# Mutating a minibinder against a metallo-beta-lactamase domain protein

The starting design is a 64-residue minibinder with a helix and several strands, and the prediction does not settle on how it sits against its target, a bacterial metallo-beta-lactamase domain-containing protein.

Target sequence: MWQLPFENYTGELVFLQEGDFIEVGEDRLAVLLTPGHSPGSLSFYAEKEGFVIGGDVLFNGSVGRTDLPGGSFTTLFQSIQTKLFVLPDDTKVYSGHGPVTTIGFEKMNNPYVKLF

Starting design: LPNRLKIEVISEDETVVYEGEENPEILIEAILKALELSEGTEVELKIKRKDGEKTPYIDTGKPR

Here is the predicted structure of the unmutated complex.
């Protein structure tokens, strides 16, 4: 199982978990645990800049696959609903897979997780 | 020249370096790369700041 270690401001290696922050200059990224694709999937939310980075979690019009070992669609659905869809609607979503989208757009249109 | 970042994304098979003036896009690119690489291997993310303070950190943590 993997985690994303990083060298923090003091040079100390830490493993990221829910509730941690990455601070780079005046930018601050909140670490969110968003399991479903894998048990350790993380997303990184920049409140000031209005974006979230969530690898294989939420895409424009799709979601991360959940059929690999440790994956669960129910878990992924809960992660998206409780951790991402609670963010402001204009929050940009960067996934690295396909175009940039927003939380508001996916809440209305995503065929896997839309609220209706 | 202040406010520069160097971000190294280190995995078993490759190291990708992002370097330039501090801005959200360089951080986004580095984190997305780290997330991509972490799907099958341990990934180390090193972030170094403009002030010339550099502390190389070499710790993969886990057996492969």
């Amino acid at each position: 199982m993997w985690q994303l270690p990083f060298e923090n401001y003091t040079g100390e290696l830490v493993f990221l978990q829910e509730g941690d922050f990455i601070e780079v200059g005046e930018d601050r990224l909140a670490v969110l645990l968003t399991p479903g694709h894998s048990p350790g999937s993380l997303s990184f939310y920049a409140e000031k800049e209005g974006f979230v980075i969530g690898g294989d979690v939420l895409f424009n019009g799709s979601v991360g696959r959940t059929d690999l070992p440790g994956g669960s669609f129910t878990t992924l659905f809960q992660s998206i609903q409780t951790k991402l869809f609670v963010l402001p609607d204009d929050t940009k979503v960067y996934s690295g897979h396909g175009p940039v989208t927003t939380i508001g757009f996916e809440k209305m249109n995503n065929p896997y997780v839309k609220l209706f | 020249l202040p406010n520069r970042l160097k971000i190294e994304v280190i995995s078993e098979d490759e190291t990708v370096v992002y370097e330039g003036e501090e801005n959200p896009e360089i951080l986004i690119e580095a984190i997305l790369k780290a997330l991509e690489l972490s799907e099958g291997t341990e990934v180390e993310l090193k972030i170094k700041r403009k002030d010339g303070e550099k502390t190389p950190y070499i710790d993969t943590g886990k057996p492969r």

All structures and effects described here come from computation, with nothing measured in the laboratory. Each variant is built on the running best and compared with it. Mutations are always in the binder, and target residues are identified as such.

1. Leu27→Met + Thr55→Asp is predicted to be neutral. The helix gets a more flexible hydrophobic side chain and the last strand a negative charge, but the binder's placement stays uncertain. The starting design remains the running best.

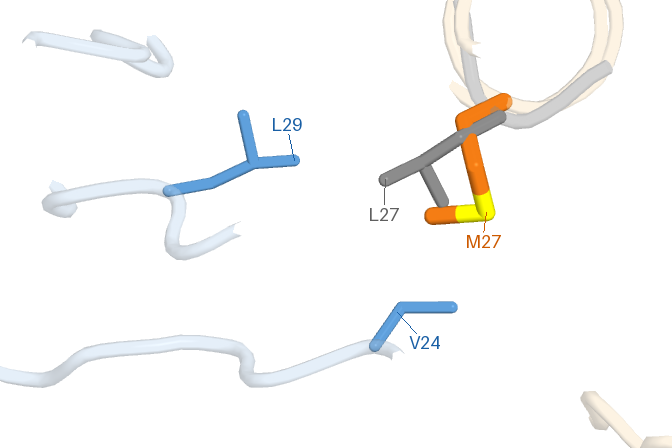
Leu27→Met near target Val24 and Leu29, with the old side chain in gray, the new in orange and target residues in blue. In every panel, a dashed line is a polar contact in that particular model; the discussion ignores those that don't recur across predictions.

2. Ile28→Tyr + Leu32→Asn + Thr41→Phe ranks worse. Two aliphatic helix residues give way to a bulky ring and a polar amide, while a loop gains an aromatic group. Neither design docks reliably, so contacts cannot explain the loss.

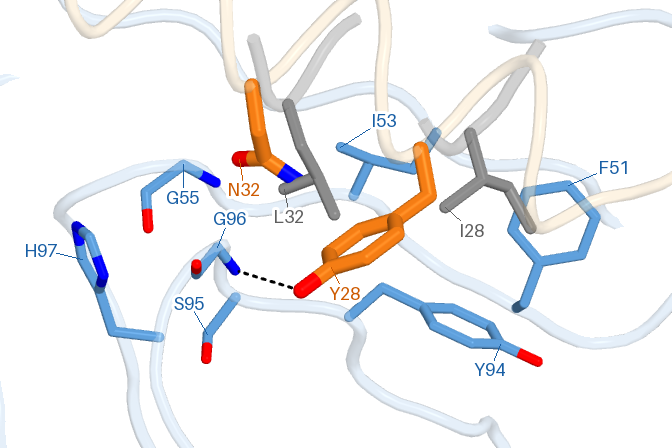
Ile28→Tyr and Leu32→Asn near target Phe51, Ile53 and Tyr94.

3. Glu22→Val + Pro24→Asn leaves the ranking about where it was. Removing a loop charge and the proline at the start of the helix produces no clear placement, and neither mutation is kept.

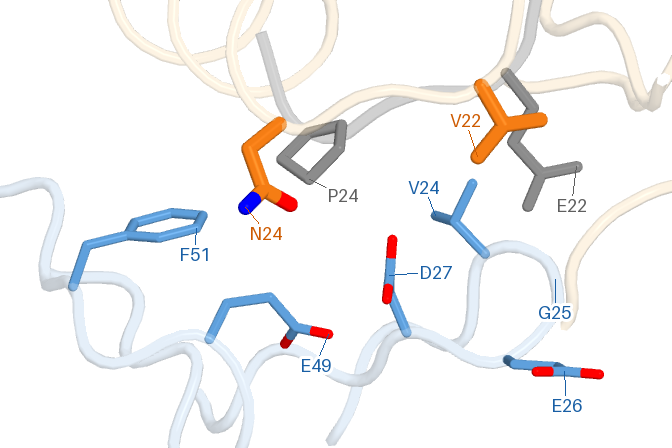
Glu22→Val and Pro24→Asn near target Val24, Asp27 and Phe51.

4. Ile28→Phe + Leu35→Gln + Val43→Leu is predicted to be deleterious. The helix again acquires a ring and an amide, this time alongside a larger strand residue. With docking still unresolved, no particular contact can be blamed.

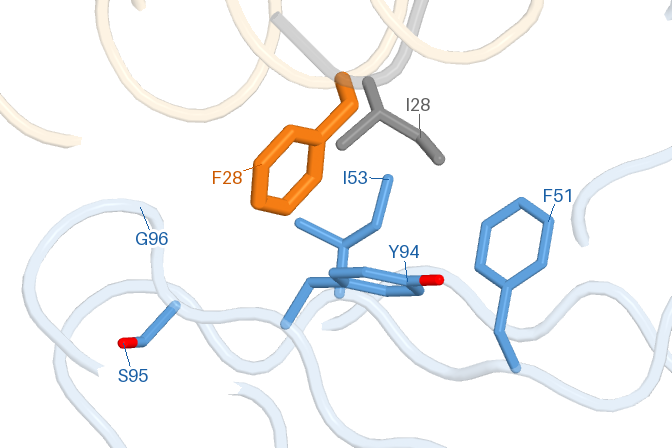
Ile28→Phe near target Phe51, Ile53 and Tyr94.

5. Ile28→Leu + Ala34→Leu + Thr41→Ala brings a predicted loss. All three new side chains are nonpolar, yet no dependable arrangement emerges. Every losing variant so far replaces Ile28, though never on its own.

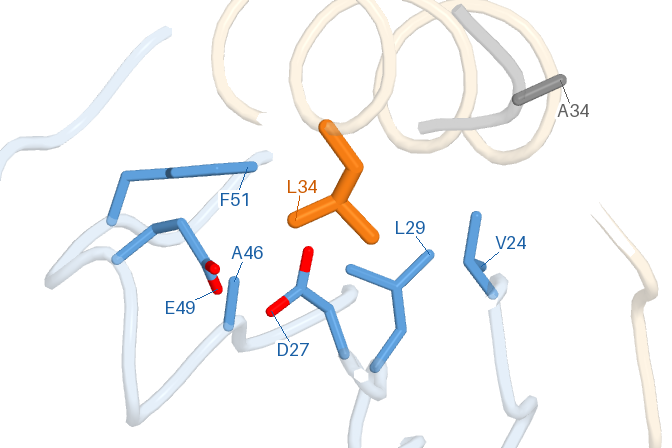
Ala34→Leu near target Val24, Leu29 and Phe51, with the old binder overlaid on the new pose.

6. Glu42→Lys + Arg49→Pro is predicted to make little difference. Neither the charge-reversed loop residue nor the new strand proline keeps up any contact with the target, and the starting design stays in place.

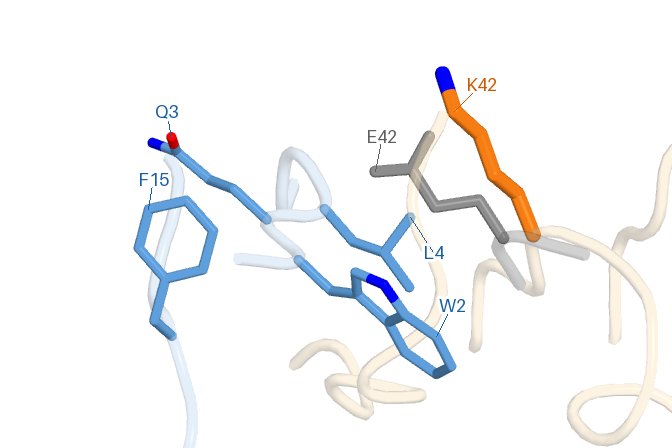
Glu42→Lys near target Leu4 and Phe15.

7. Pro56→Phe + Tyr57→Arg yields a large predicted gain, and the binder now docks in a defined way. In the last strand, Phe56 rests against target Leu16 and Ile22. Arg57 lies along target Leu13 and Phe15, and its backbone hydrogen-bonds to that of target Leu16. Replacing proline may let the strand extend while supplying a ring for the hydrophobic surface, although the two mutations cannot be judged separately. This becomes the running best.

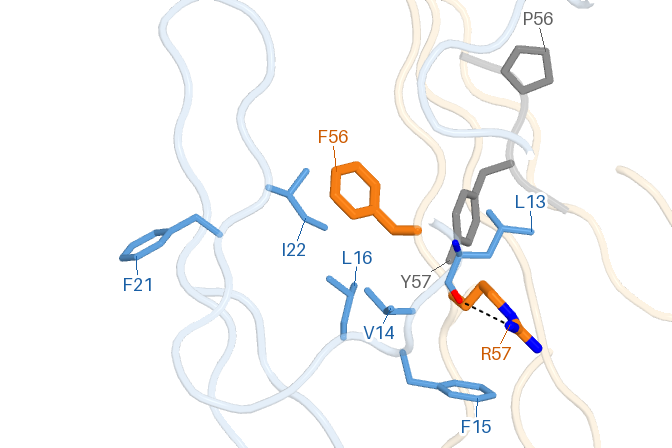
Pro56→Phe and Tyr57→Arg near target Leu13, Phe15, Leu16 and Ile22, with the old binder overlaid on the new pose.

8. With Glu22→Gln + Asn23→Ser, predicted affinity rises. Glu22 only grazed target Val24 and Gly25, whereas Gln22 sits against target Val24 and hydrogen-bonds to its backbone and to target Asp27. An amide can donate hydrogen bonds where a carboxylate would be repelled, which plausibly explains the gain. Position 23 has no lasting contact before or after. Both mutations are carried forward.

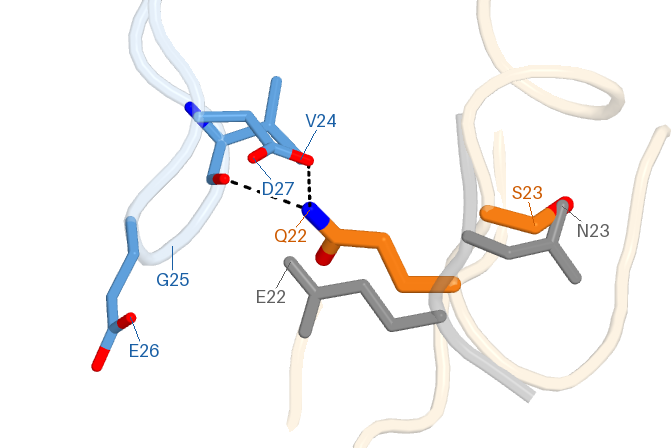
Glu22→Gln and Asn23→Ser near target Val24, Gly25 and Asp27.

9. Leu27→Ala + Leu45→Ser + Ile58→Pro is predicted to destabilize the complex severely, and the defined docking disappears. Leu27 had leaned on target Val24 and Ile58 on target Leu16, while Leu45 brushed target Ile22. Losing this much hydrophobic bulk, with a proline entering the contacting strand, probably undermines both interface and fold.

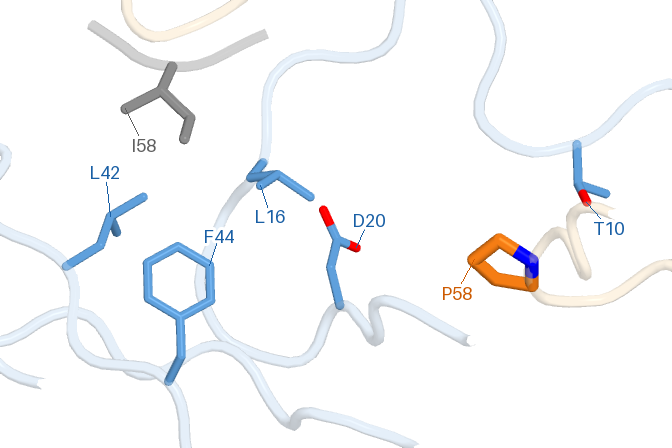
Ile58→Pro near target Leu16, Leu42 and Phe44, with the variant overlaid on the earlier design's pose.

10. Leu27→His + Ile28→Leu + Phe56→Tyr ranks far worse. His27 adds a hydrogen bond to target Asp27, and Leu28 keeps the same partners as isoleucine. Tyr56 bonds to the backbone of target Glu23 but leaves target Leu16. The binder shifts, and its Leu5 and Gln22 lose their hold on target Val24. The new polar contacts apparently fail to repay the disturbed fit.

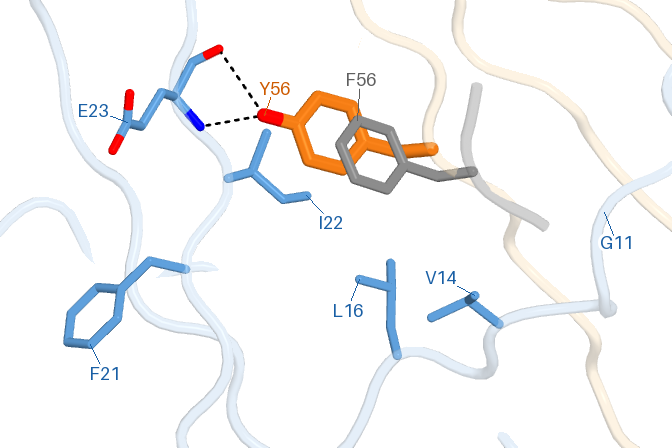
Phe56→Tyr near target Leu16, Ile22 and Glu23.

11. Predicted affinity falls sharply with Ile31→Trp + Leu32→Gln + Thr60→Leu. Trp31 reaches further, adding target Ile22 and Leu29, but Gln32 trades target Ile53 and Ser95 for Gly96. Leu60 lacks the hydrogen bonds that Thr60 made to target Ser38 and Gly40. Crowding, polarity in a hydrophobic patch and a loosened loop could each contribute.

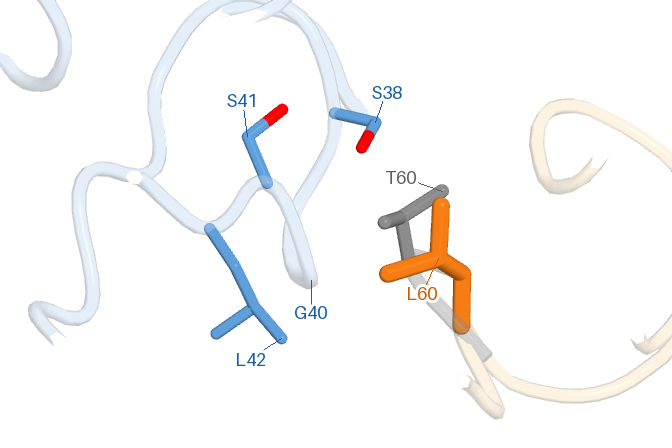
Thr60→Leu near target Ser38, Gly40, Ser41 and Leu42.

12. Arg49→Leu + Pro63→Leu is predicted to be deleterious. The shorter Leu49 still meets target Val24 but no longer Gly25. Leu63 adds target Leu33 to the existing contact with target Pro39. The contacts offer no clear explanation, though the tail may miss proline's rigidity.

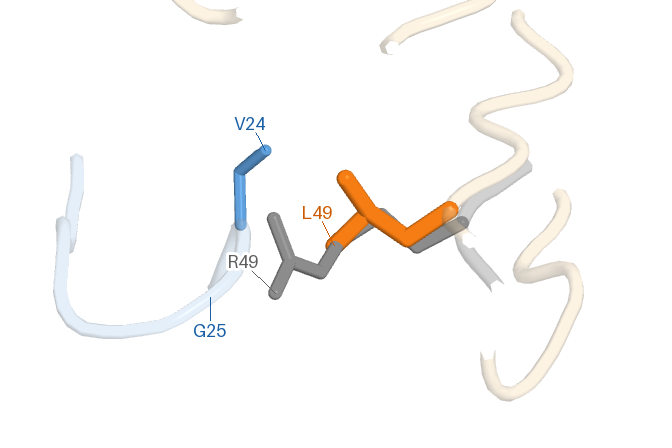
Arg49→Leu near target Val24 and Gly25.

13. Leu32→Ile + Thr60→His ranks worse. Ile32 retains target Ile53 and Ser95 and adds Tyr94 and Gly96. His60 preserves the loop's hydrogen bonds but loses the close fit against target Gly40 and Ser41. Since leucine also featured in a loss here, this site may prefer a compact side chain.

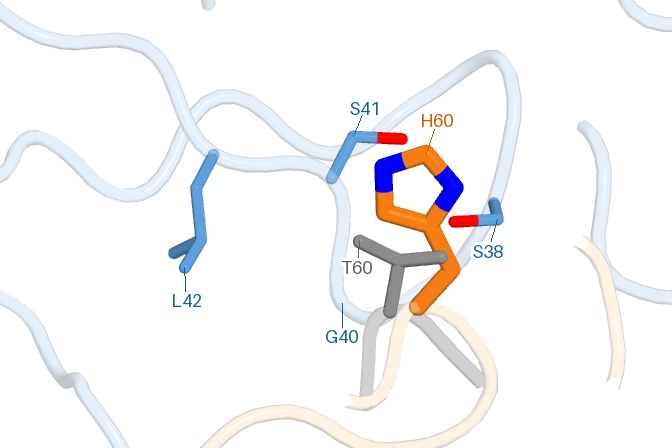
Thr60→His near target Ser38, Gly40 and Ser41.

14. Ile28→Glu + Glu42→Arg + Lys62→Phe brings a large predicted loss. Glu28 loses target Phe51 and places a charge beside target Ile53 and Tyr94, a likely penalty on such a nonpolar surface. Arg42 meets target Phe15 just as glutamate did. Phe62 finds target Ser38, Leu68 and Pro69, which does not rescue the variant.

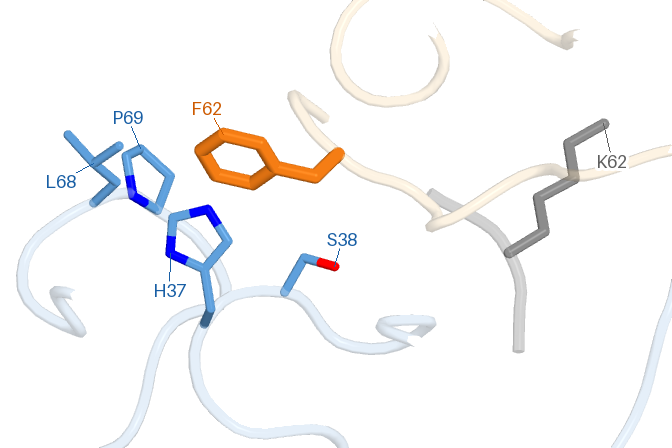
Lys62→Phe near target Ser38, Leu68 and Pro69, with the old binder overlaid on the new pose.

15. Gln22→Tyr + Leu35→Ser + Pro63→Gln is predicted to destabilize the complex strongly. Tyr22 keeps the hydrogen bond to target Asp27 but drops the one to the target Val24 backbone. Ser35 scarcely reaches target Phe44, which leucine had covered, and Gln63 lets go of target Pro39. Weakening several separate sites together probably accounts for the size of the loss.

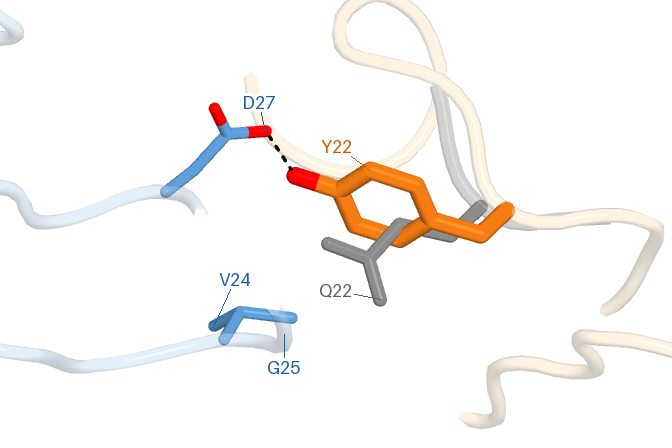
Gln22→Tyr near target Val24, Gly25 and Asp27.

16. Arg49→Gln + Lys54→Tyr lowers predicted affinity. Gln49 hydrogen-bonds to the backbone of target Glu23 and Gly25, but Tyr54 loses lysine's bond to the target Glu23 backbone and finds no replacement. Both mutations remove positive charge near an acidic stretch of the target, which could also bear on the earlier loss with Leu49.

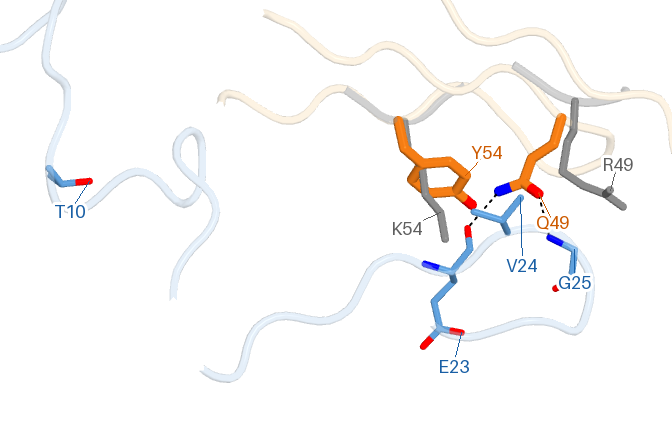
Arg49→Gln and Lys54→Tyr near target Glu23, Val24 and Gly25.

17. Glu29→Lys + Glu42→Trp + Gly61→Ser is predicted to be beneficial. Trp42 spans target Phe6 and Phe15, where glutamate reached only Phe15. Binder Ile10 also gains target Phe6, and binder Ile31 gains target Leu29. Lys29 stays out of steady contact, and Ser61, like glycine, only skims target Pro39 and Gly40. The larger aromatic surface is the likeliest cause, though it is not tested alone. All three mutations are kept.

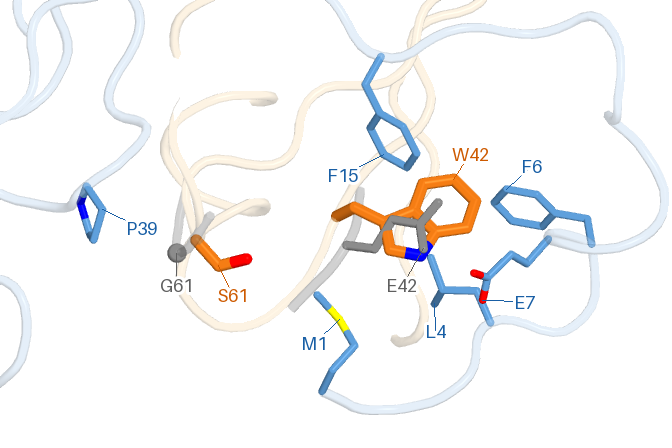
Glu42→Trp and Gly61→Ser near target Phe6, Phe15 and Pro39.

That last variant is the best overall. It ranks far above the start and has a confidently predicted interface, carrying Glu22→Gln + Asn23→Ser + Glu29→Lys + Glu42→Trp + Pro56→Phe + Tyr57→Arg + Gly61→Ser.

Final design: LPNRLKIEVISEDETVVYEGEQSPEILIKAILKALELSEGTWVELKIKRKDGEKTFRIDTSKPR

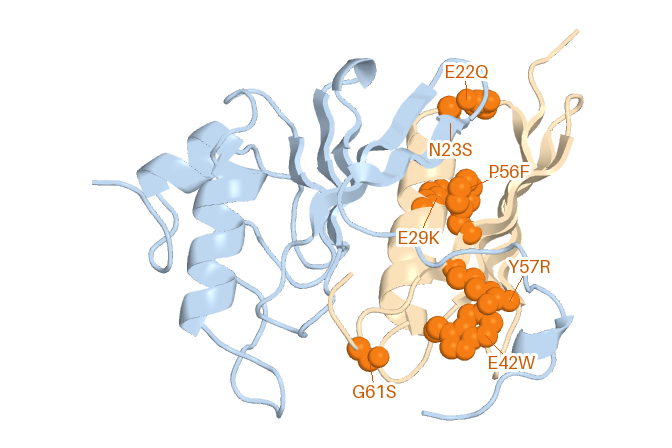
The whole final complex, with the target in pale blue, the binder in pale orange and side chains that differ from the start as orange spheres.

For this target, the predictions favor a binder that covers a broad hydrophobic surface with both a strand and a helix. In the strand, Phe56 and Ile58 supply nonpolar bulk against target Leu16, and Arg57 pairs with that residue's backbone. In the helix, aliphatic side chains suit positions 27, 28, 31, 32 and 35, which together cover target Val24, Leu29, Phe44, Phe51, Ile53 and Tyr94.

Around this core, the predictions favor a large aromatic at binder position 42 for target Phe6 and Phe15, an amide at 22 for target Asp27 and the Val24 backbone, and a compact threonine at 60 against target Ser38, Gly40 and Ser41. They also lean toward keeping the binder's Arg49, Lys54 and Pro63.

Because the mutations come in groups, each preference is an inference. The computed results argue against proline at binder positions 56 and 58, against small, polar or charged replacements on the helix's contact face, and against adding bulk or hydrogen bonds at the expense of an existing close fit.